# Designing a nanobody against the active-site face of thioredoxin

A tryptophan stands out from this site, just ahead of the Cys-Gly-Pro-Cys motif with which thioredoxins reduce disulfides. The target is thioredoxin from an Omnitrophica bacterium, and the binder is a nanobody. All structures and outcomes described here are computed predictions about the interface, not measurements.

Target sequence: MEKKLTGENFETEVIDSQTPVLVDFWAPWCGPCKMISPYIEELAKEYEGRLKVCKLSVDDAPEIATKYTIMSIPALMIFKEGKVMEKRAGAIGKSELEKFIRPYVA

Starting nanobody: EVQLVESGGGLVQPGGSLRLSCAASGGDVGKRAMGWFRQAPGKEREFVAAIDFSTGLIAYADSVKGRFTISADNSKNTAYLQMNSLKPEDTAVYYCAKIDSSTSDDWGQGTLVTVSS

A model of the two together, with the target as the first chain:
Amino acid sequence: MEKKLTGENFETEVIDSQTPVLVDFWAPWCGPCKMISPYIEELAKEYEGRLKVCKLSVDDAPEIATKYTIMSIPALMIFKEGKVMEKRAGAIGKSELEKFIRPYVA
Amino acid sequence: EVQLVESGGGLVQPGGSLRLSCAASGGDVGKRAMGWFRQAPGKEREFVAAIDFSTGLIAYADSVKGRFTISADNSKNTAYLQMNSLKPEDTAVYYCAKIDSSTSDDWGQGTLVTVSS
């Protein structure tokens, strides 16, 4: 199940997480962001317990998008042990999303 | 009430470039995303690109990514769409709009872009 991120919970949910975290950067005005959302939901269910899946609306927490140099959306980032392991911009299909995730989960 | 005026359309050969402008008046466009949409004859209006004036964050449709660049000049309440490597498939009426979602109820008049030899 996806966790909604805010500026207030980002550190606890992402940086302090004991499992790898996938963060989906999106916005309501972003047409392509809505296209990949079902794939992310499917993977959140498939990887439950092995990967924490989070969403961050850049409208709600623009300071975090700035901190991680997010310049366009949709964007995906993988965190492990509080560190950025991978970052990707642009919409992708489920197969490529799974390939993006696999190196970082057990 | 925000008024939106598009300009910069025209006839161009394949591979050419155009720059569209969307001037807003009567509102604070810098607090919202402004987007470009297009509608070809017989097709539904589709999302092209959007920019959030507050953050500078950008979204592009896959069909235009790498060829089109959206930008904004907040001091002029104006958004721009630089269209490069134009293809006949880009032929459409281009509309700008302020958006809070991927849709809008505030549209400009539209500017026609025709890409044809």
């Amino acid at each position: 199940m996806e966790k909604k991120l805010t500026g207030e919970n980002f550190e606890t949910e992402v940086i302090d997480s004991q499992t790898p975290v996938l963060v989906d950067f999106w916005a309501p005005w972003c047409g392509p962001c809505k296209m990949i959302s079902p794939y992310i939901e499917e993977l959140a269910k498939e990887y439950e317990g092995r990967l924490k899946v989070c969403k961050l609306s850049v409208d709600d927490a623009p300071e975090i998008a700035t901190k991680y140099t997010i310049m366009s959306i949709p964007a995906l980032m993988i965190f492990k042990e509080g560190k950025v392991m991978e970052k990707r911009a642009g919409a992708i299909g489920k197969s490529e999303l799974e390939k993006f995730i696999r190196p970082y989960v057990a | 009430e925000v008024q939106l005026v598009e300009s910069g359309g025209g006839l161009v050969q394949p591979g050419g470039s155009l720059r569209l402008s969307c001037a807003a008046s009567g509102g604070d466009v810098g607090k919202r995303a402004m987007g470009w949409f297009r509608q070809a004859p017989g097709k539904e209006r589709e999302f092209v690109a959007a920019i959030d004036f507050s953050t500078g964050l950008i979204a592009y449709a896959d069909s235009v990514k790498g060829r089109f660049t959206i930008s904004a000049d907040n001091s002029k309440n104006t958004a721009y769409l630089q269209m490069n490597s134009l293809k006949p498939e880009d032929t459409a009426v281009y509309y700008c709009a302020k958006i809070d979602s991927s849709t809008s109820d505030d549209w400009g008049q539209g500017t026609l872009v025709t890409v044809s030899s």

Numbering is sequential along each chain and follows no antibody scheme. At the start, the nanobody surrounds the target's Trp29 with Ala33 from CDR1, Ala50, Asp52, Leu57 and Ala59 from CDR2, and Ile99 from CDR3. Its framework Phe47 rests on the target's Pro32. Each candidate mutates the working design, the best nanobody so far, and is compared with it.

## 1. Ala33Ser/Leu57Val/Ile99Glu

All three original residues touch the target's Trp29, and Leu57 also reaches its Val58, Ile70 and Met71. The candidate ranks far lower, with no reliable binding pose. A hydroxyl, a shorter side chain and a charge probably leave the indole with too little nonpolar cover, though their effects cannot be separated.

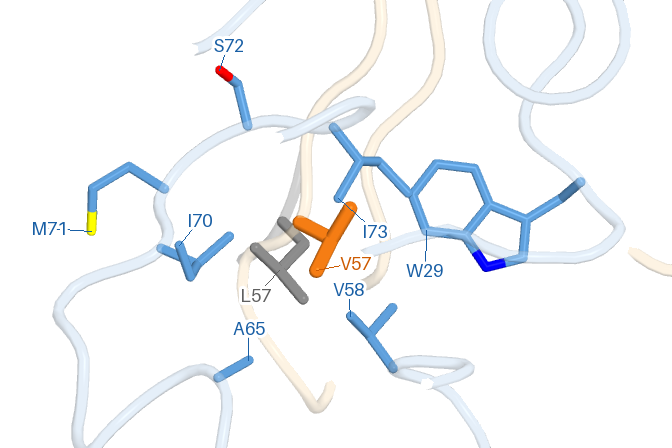
Leu57Val, overlaid on the earlier pose near the target's Trp29, Val58 and Met71, with the old side chain gray, the new one orange and target residues blue. Throughout, dashed lines are the polar contacts of just the one model drawn; the text goes by what most predictions agree on, which may be fewer bonds.

## 2. Ala50Ile

Ala50 sets its methyl group against the target's Trp29. This mutation alone is predicted to be severely damaging, and no dependable pose emerges. Isoleucine is also nonpolar, so the likely trouble is bulk in the space the indole needs.

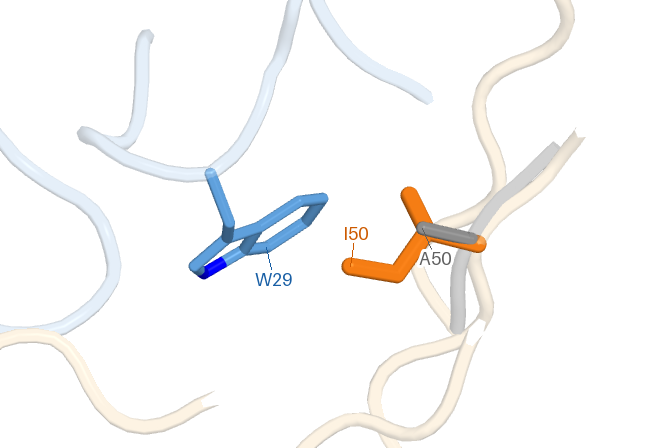
Ala50Ile beside the target's Trp29.

## 3. Ile58Gln/Ala59Val

Ile58 in CDR2 makes backbone hydrogen bonds with the target's Met71 and Ile73, while Ala59 lies against its Trp29, Cys30 and Ile73. The calculation strongly disfavors the pair and cannot place the nanobody with confidence. Glutamine retains the necessary backbone groups, so crowding by valine is a plausible but unproven cause.

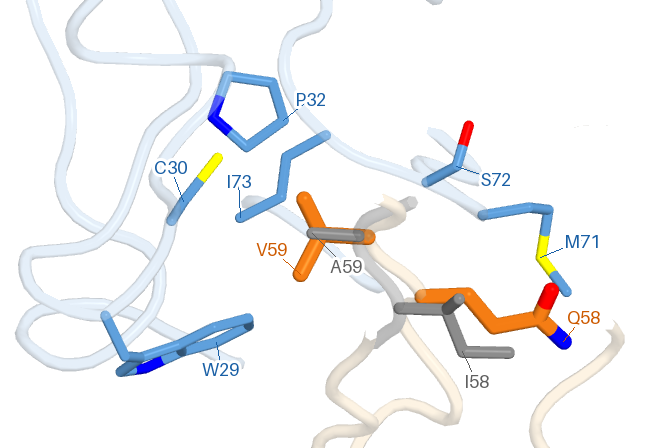
Ile58Gln/Ala59Val with the target's Trp29, Cys30, Met71 and Ile73.

## 4. Leu57Ala/Ser101Gly

Leu57 covers the hydrophobic patch around the target's Val58 and Met71, and Ser101 in CDR3 only grazes its Pro28 and Trp29. The candidate ranks much lower, and its pose is uncertain. Alanine probably leaves the patch underfilled, and glycine may also loosen CDR3.

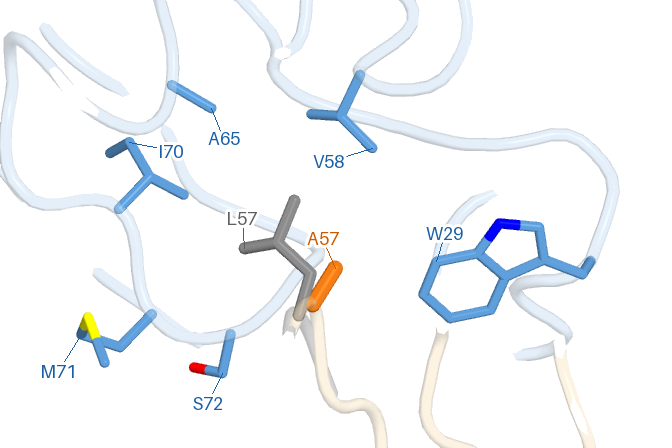
Leu57Ala, overlaid on the earlier pose among the target's Trp29, Val58, Ile70 and Met71.

## 5. Gly56Glu/Ala59Phe

Gly56 in CDR2 brushes the target's Met71, and Ala59 sits by its Trp29, Cys30 and Ile73. The combination is predicted to be highly damaging, leaving no settled pose. A phenyl ring may not fit where a methyl did, and replacing glycine could strain the CDR2 turn.

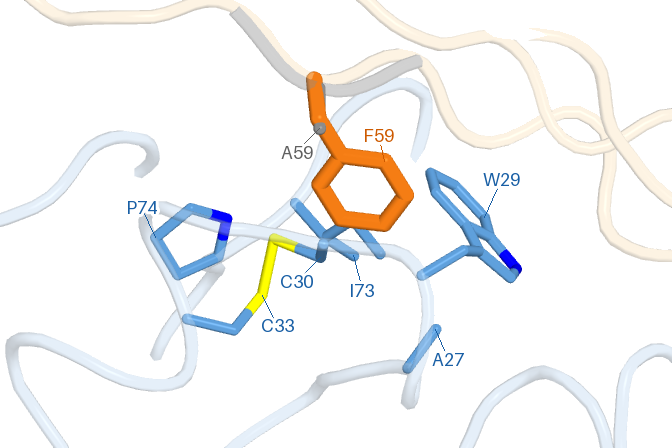
Ala59Phe, overlaid on the earlier pose near the target's Trp29, Cys30 and Ile73.

## 6. Ile58Trp/Ser102Trp

Both original residues hydrogen-bond through their backbones, Ile58 to the target's Met71 and Ile73, and Ser102 in CDR3 to its Pro28. The candidate ranks lower and lacks a trustworthy pose. Either large ring could hinder the close approach these bonds require.

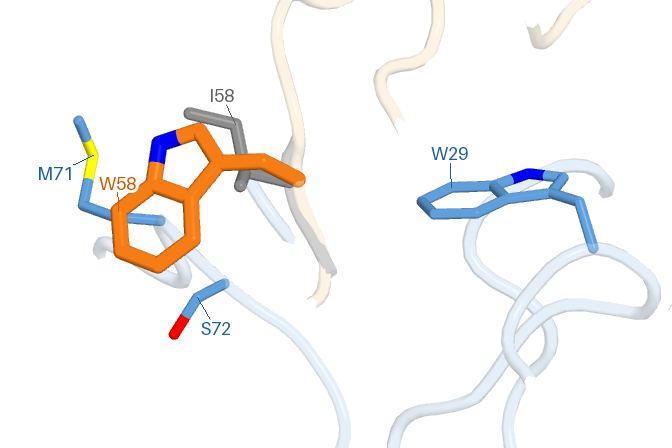
Ile58Trp with the target's Trp29, Met71 and Ser72.

## 7. Ile58Val/Ser101Met/Ser102Thr

Ile58 and Ser102 pair with the target's backbone, and Ser101 lies lightly against its Pro28 and Trp29. The calculation disfavors this set, again without a clear pose. Valine and threonine are conservative replacements, and no contacts are available to explain the loss.

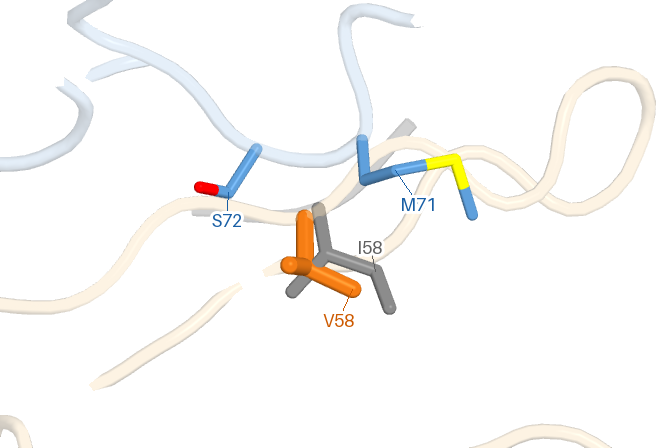
Ile58Val beside the target's Met71 and Ser72.

## 8. Leu57Ile/Ala59Val/Asp100Met

Leu57 and Ala59 both touch the target's Trp29 and the segment from Ile70 to Ile73, while Asp100 in CDR3 skims its Pro28 and Trp29. The candidate ranks far lower, with no credible pose. Every enlargement of Ala59 so far has accompanied a large loss, suggesting limited room, although none was tested alone.

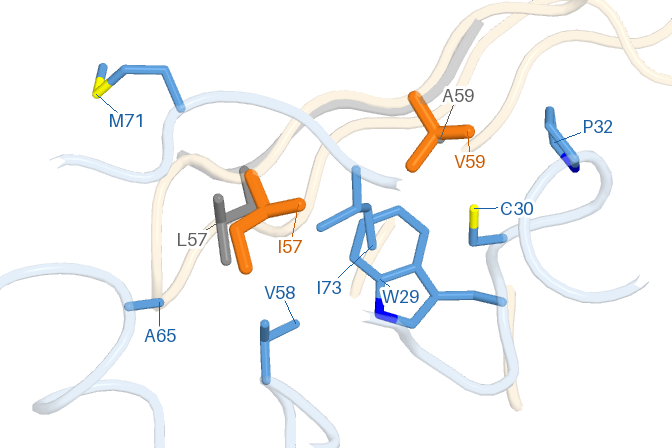
Leu57Ile and Ala59Val, overlaid on the earlier pose near the target's Trp29, Cys30, Val58 and Ile73.

## 9. Asp52Ser

Asp52 touches the target's Trp29, with its carboxylate close to the target's Asp59. The modelled interface improves, and this becomes the working design.

Ser52 keeps the tryptophan contact, and the binder's Ser101 now rests on the target's Pro28, although the backbone bond from Ile58 to the target's Met71 is lost. Relief of repulsion between like charges is the likely benefit.

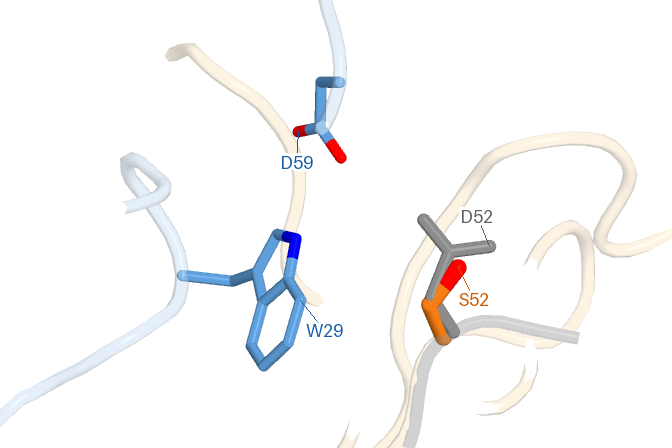
Asp52Ser with the target's Trp29 and Asp59.

## 10. Ala50Ile/Ser52Glu/Gly56Leu

Ala50 and Ser52 flank the target's Trp29, while Gly56 now has no steady contact. These mutations are strongly disfavored, and the pose becomes indeterminate. Ala50Ile was already damaging alone, and glutamate probably restores the repulsion with the target's Asp59.

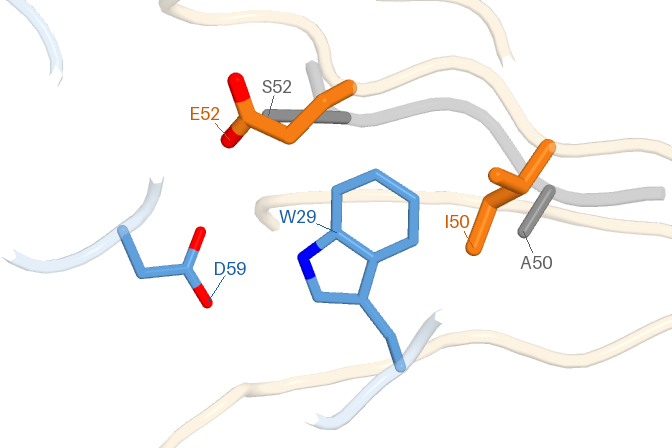
Ala50Ile and Ser52Glu near the target's Trp29 and Asp59.

## 11. Leu57Ile/Ser101Asn

Leu57 contacts the target's Trp29, Val58, Ile70 and Met71, and Ser101 contacts its Pro28. The candidate ranks far higher, and both mutations are carried forward.

Ile57 settles against the target's Val58, Ser72 and Ile73, and the backbone bond from Ile58 to the target's Met71 returns. Asn101 only grazes the target's Pro28, Trp29 and Lys34. Isoleucine's branched shape may suit the patch and steady the backbone pairing, but the credit cannot be divided. Its presence in candidate 8 suggests that the other mutations, or the retained Asp52, were the obstacle there.

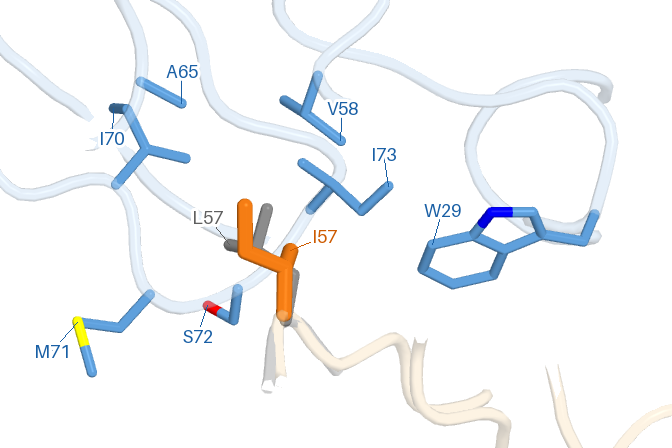
Leu57Ile among the target's Val58, Met71, Ser72 and Ile73.

## 12. Arg32Lys/Ile58Thr

Arg32 in CDR1 forms salt bridges with the target's Asp59 and Asp60. Ile58 pairs with the backbone of the target's Met71 and Ile73 and touches its Ser72. The pair is predicted to be advantageous and joins the working design.

Lys32 makes only glancing contact with the target's Trp29 and Asp59, while Thr58 keeps the backbone bonds without the Ser72 contact. The salt bridges appear dispensable, but the contacts do not explain the gain.

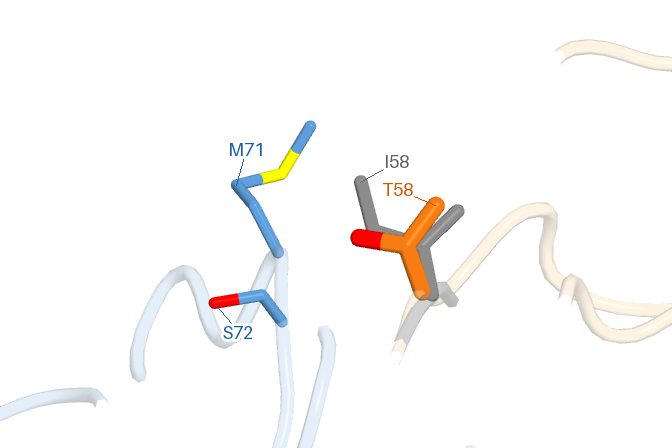
Ile58Thr beside the target's Met71 and Ser72.

## 13. Gly30Pro/Asp100Glu

Gly30 in CDR1 has no steady contact, and Asp100 brushes the target's Pro28 and Trp29. The candidate ranks lower. Neither new residue engages the target consistently, though the binder's Ala59 regains contact with Trp29. The cause is unclear, but proline may restrict the shape of CDR1.

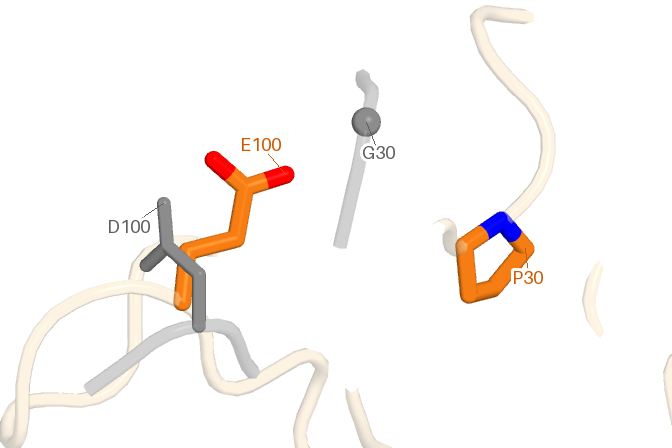
Gly30Pro/Asp100Glu, with no target residue close enough to be drawn.

## 14. Ala50Lys/Thr58Ile

Ala50 touches the target's Trp29, and Thr58 pairs with the backbone of its Met71 and Ile73. The prediction is a severe loss, with no reliable pose. Isoleucine at 58 supported a pose in earlier designs, so lysine is the likelier cause, fitting the view that position 50 has little room.

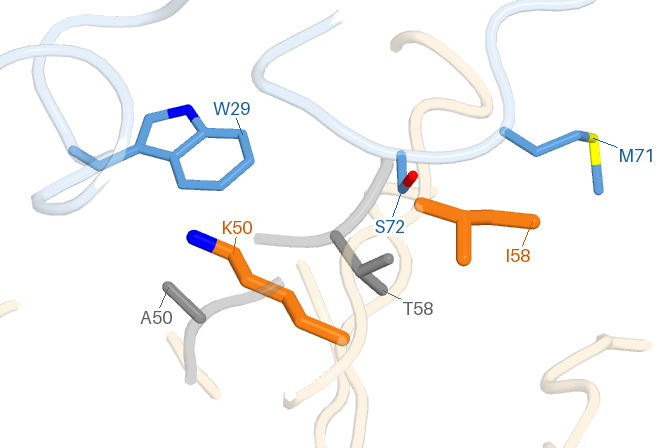
Ala50Lys/Thr58Ile with the target's Trp29, Met71 and Ser72.

## 15. Thr103Asp

Thr103 in CDR3 makes no lasting contact with the target. The mutation is predicted to be tolerated, ranking about the same, and is not kept. Asp103 forms a salt bridge with the target's Lys34, and the binder's Ser102 gains contact with Trp29. An exposed ion pair may only just repay the cost of displacing water.

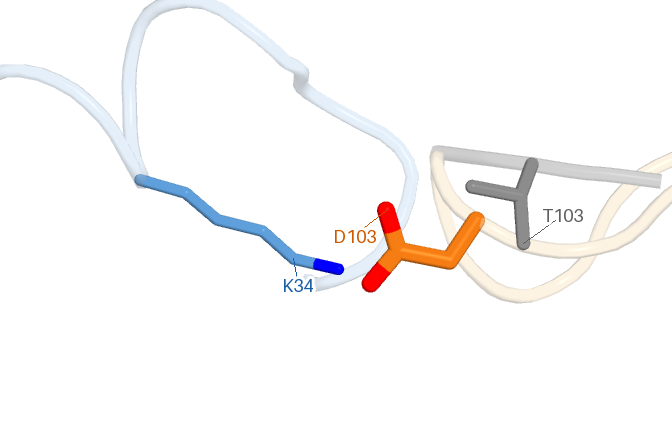
Thr103Asp and the target's Lys34.

## 16. Gly56Phe/Thr58Ile

Gly56 lightly touches the target's Met71, next to where Thr58 pairs with the target's backbone. The modelled interface deteriorates.

Phe56 still only brushes Met71, while Ile58 keeps the pairing and touches the target's Ser72. Elsewhere, the binder's Lys65 and Ser102 lose their hydrogen bonds to the backbones of the target's Ala89 and Pro28, respectively. The nanobody may have shifted, through either mutation.

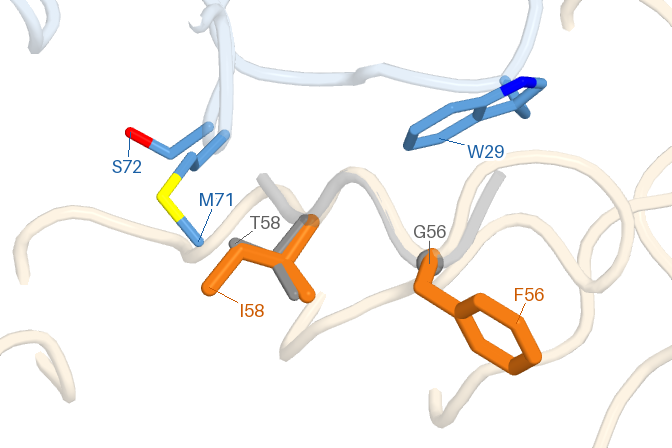
Gly56Phe/Thr58Ile near the target's Trp29, Met71 and Ser72.

## 17. Asn101Asp

Asn101 now hydrogen-bonds to the target's Lys34. The ranking is essentially unchanged, so the working design keeps asparagine. Asp101 turns the hydrogen bond into a salt bridge, but as at position 103, charge pairing with this lysine seems to add little.

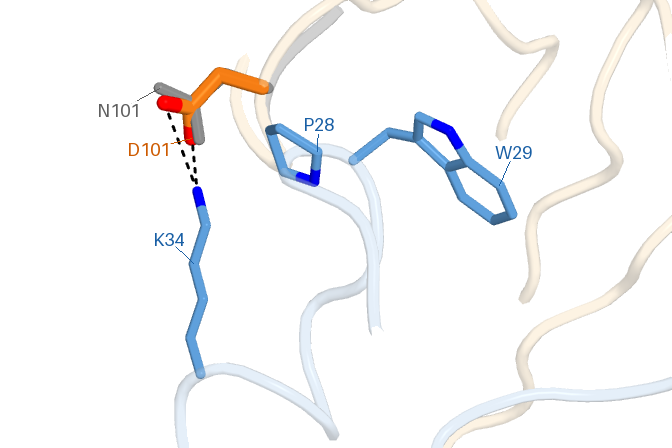
Asn101Asp with the target's Pro28, Trp29 and Lys34.

## 18. Lys31Ile/Ser102Leu/Asp105Ile

Lys31 in CDR1 and Asp105 in CDR3 have no steady contacts. Ser102 hydrogen-bonds to the target's Lys34 and, through its backbone, to Pro28. The calculation favors the candidate, which becomes the working design.

Leu102 keeps the backbone bond and spreads over the target's Trp29, Cys30, Gly31 and Lys34. The binder's Asn101 gains contact with Pro28, while its Lys65 loses the bond to the target's Ala89. Neither new isoleucine engages the target, so leucine's nonpolar cover is the likeliest contributor, though it was not tested alone.

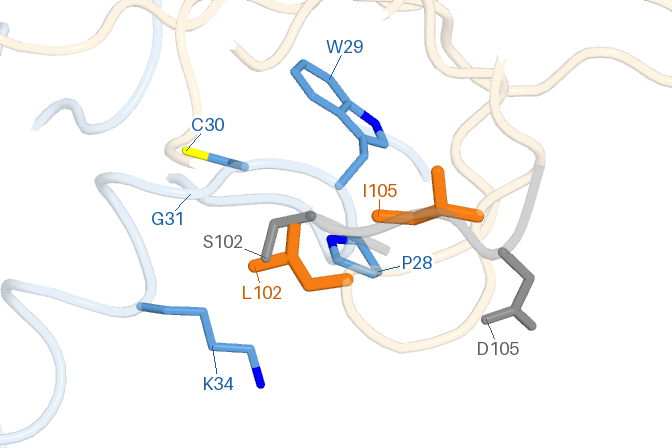
Ser102Leu and Asp105Ile, with the target's Pro28, Trp29, Cys30, Gly31 and Lys34.

## 19. Ser52Leu/Thr55Trp

Ser52 lies against the target's Trp29, and Thr55 in CDR2 grazes its Val58 and Pro62. The modelled interface deteriorates sharply.

Leu52 touches the target's Trp29 and Val58, and Trp55 reaches its Pro62, Glu63 and Thr66. However, Ile57 leaves the target's Met71 and Asn101 leaves its Pro28, while Leu102 touches Pro28 but loses the backbone bond to it. The added bulk probably levers the nanobody out of its seat.

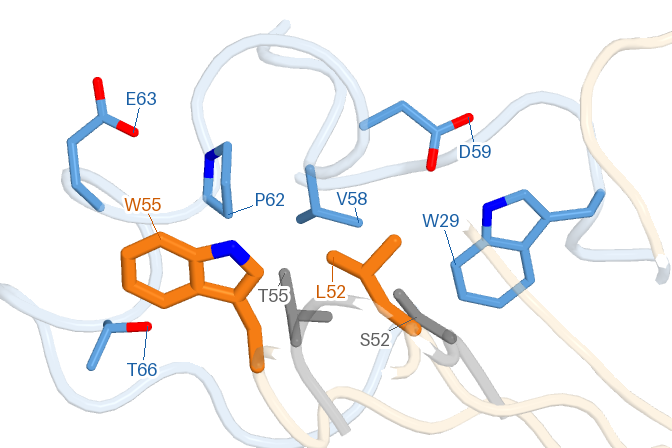
Ser52Leu/Thr55Trp with the target's Trp29, Val58, Pro62, Glu63 and Thr66.

## The best design

Candidate 18 is the best overall, ranking far above the start with a confidently predicted interface. It carries Lys31Ile/Arg32Lys/Asp52Ser/Leu57Ile/Ile58Thr/Ser101Asn/Ser102Leu/Asp105Ile.

Final nanobody: EVQLVESGGGLVQPGGSLRLSCAASGGDVGIKAMGWFRQAPGKEREFVAAISFSTGITAYADSVKGRFTISADNSKNTAYLQMNSLKPEDTAVYYCAKIDNLTSIDWGQGTLVTVSS

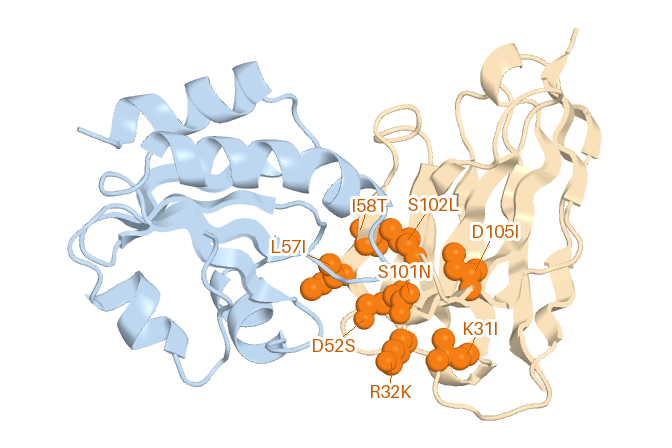
The final complex, with the target pale blue, the nanobody pale orange and side chains that differ from the start as orange spheres.

## What this target wants

The predictions favor a close, uncharged cradle for the target's Trp29, formed by the binder's Ala33, Ala50, Ser52, Ile99 and Leu102. Single mutations give the clearest evidence: position 50 favors alanine over a bulkier residue, and position 52 favors serine over an acid beside the target's Asp59.

Along CDR2, they favor isoleucine at 57 against the target's Val58 and Met71 to Ile73, threonine at 58 with its backbone paired to that segment, and a small alanine at 59 against the target's Cys30 and Ile73. The binder's Phe47 and Leu102 supply nonpolar cover for the active-site motif, with Leu102 also bonded to the backbone of the target's Pro28. Most of these preferences rest on combined mutations and are less certain.

The calculation disfavors candidates that enlarge binder positions 50, 52 or 59, shorten 57, or replace Gly56. Salt bridges to the target's Lys34 bring no predicted gain, and extra peripheral contacts are not favored when they cost the central packing and backbone bonds.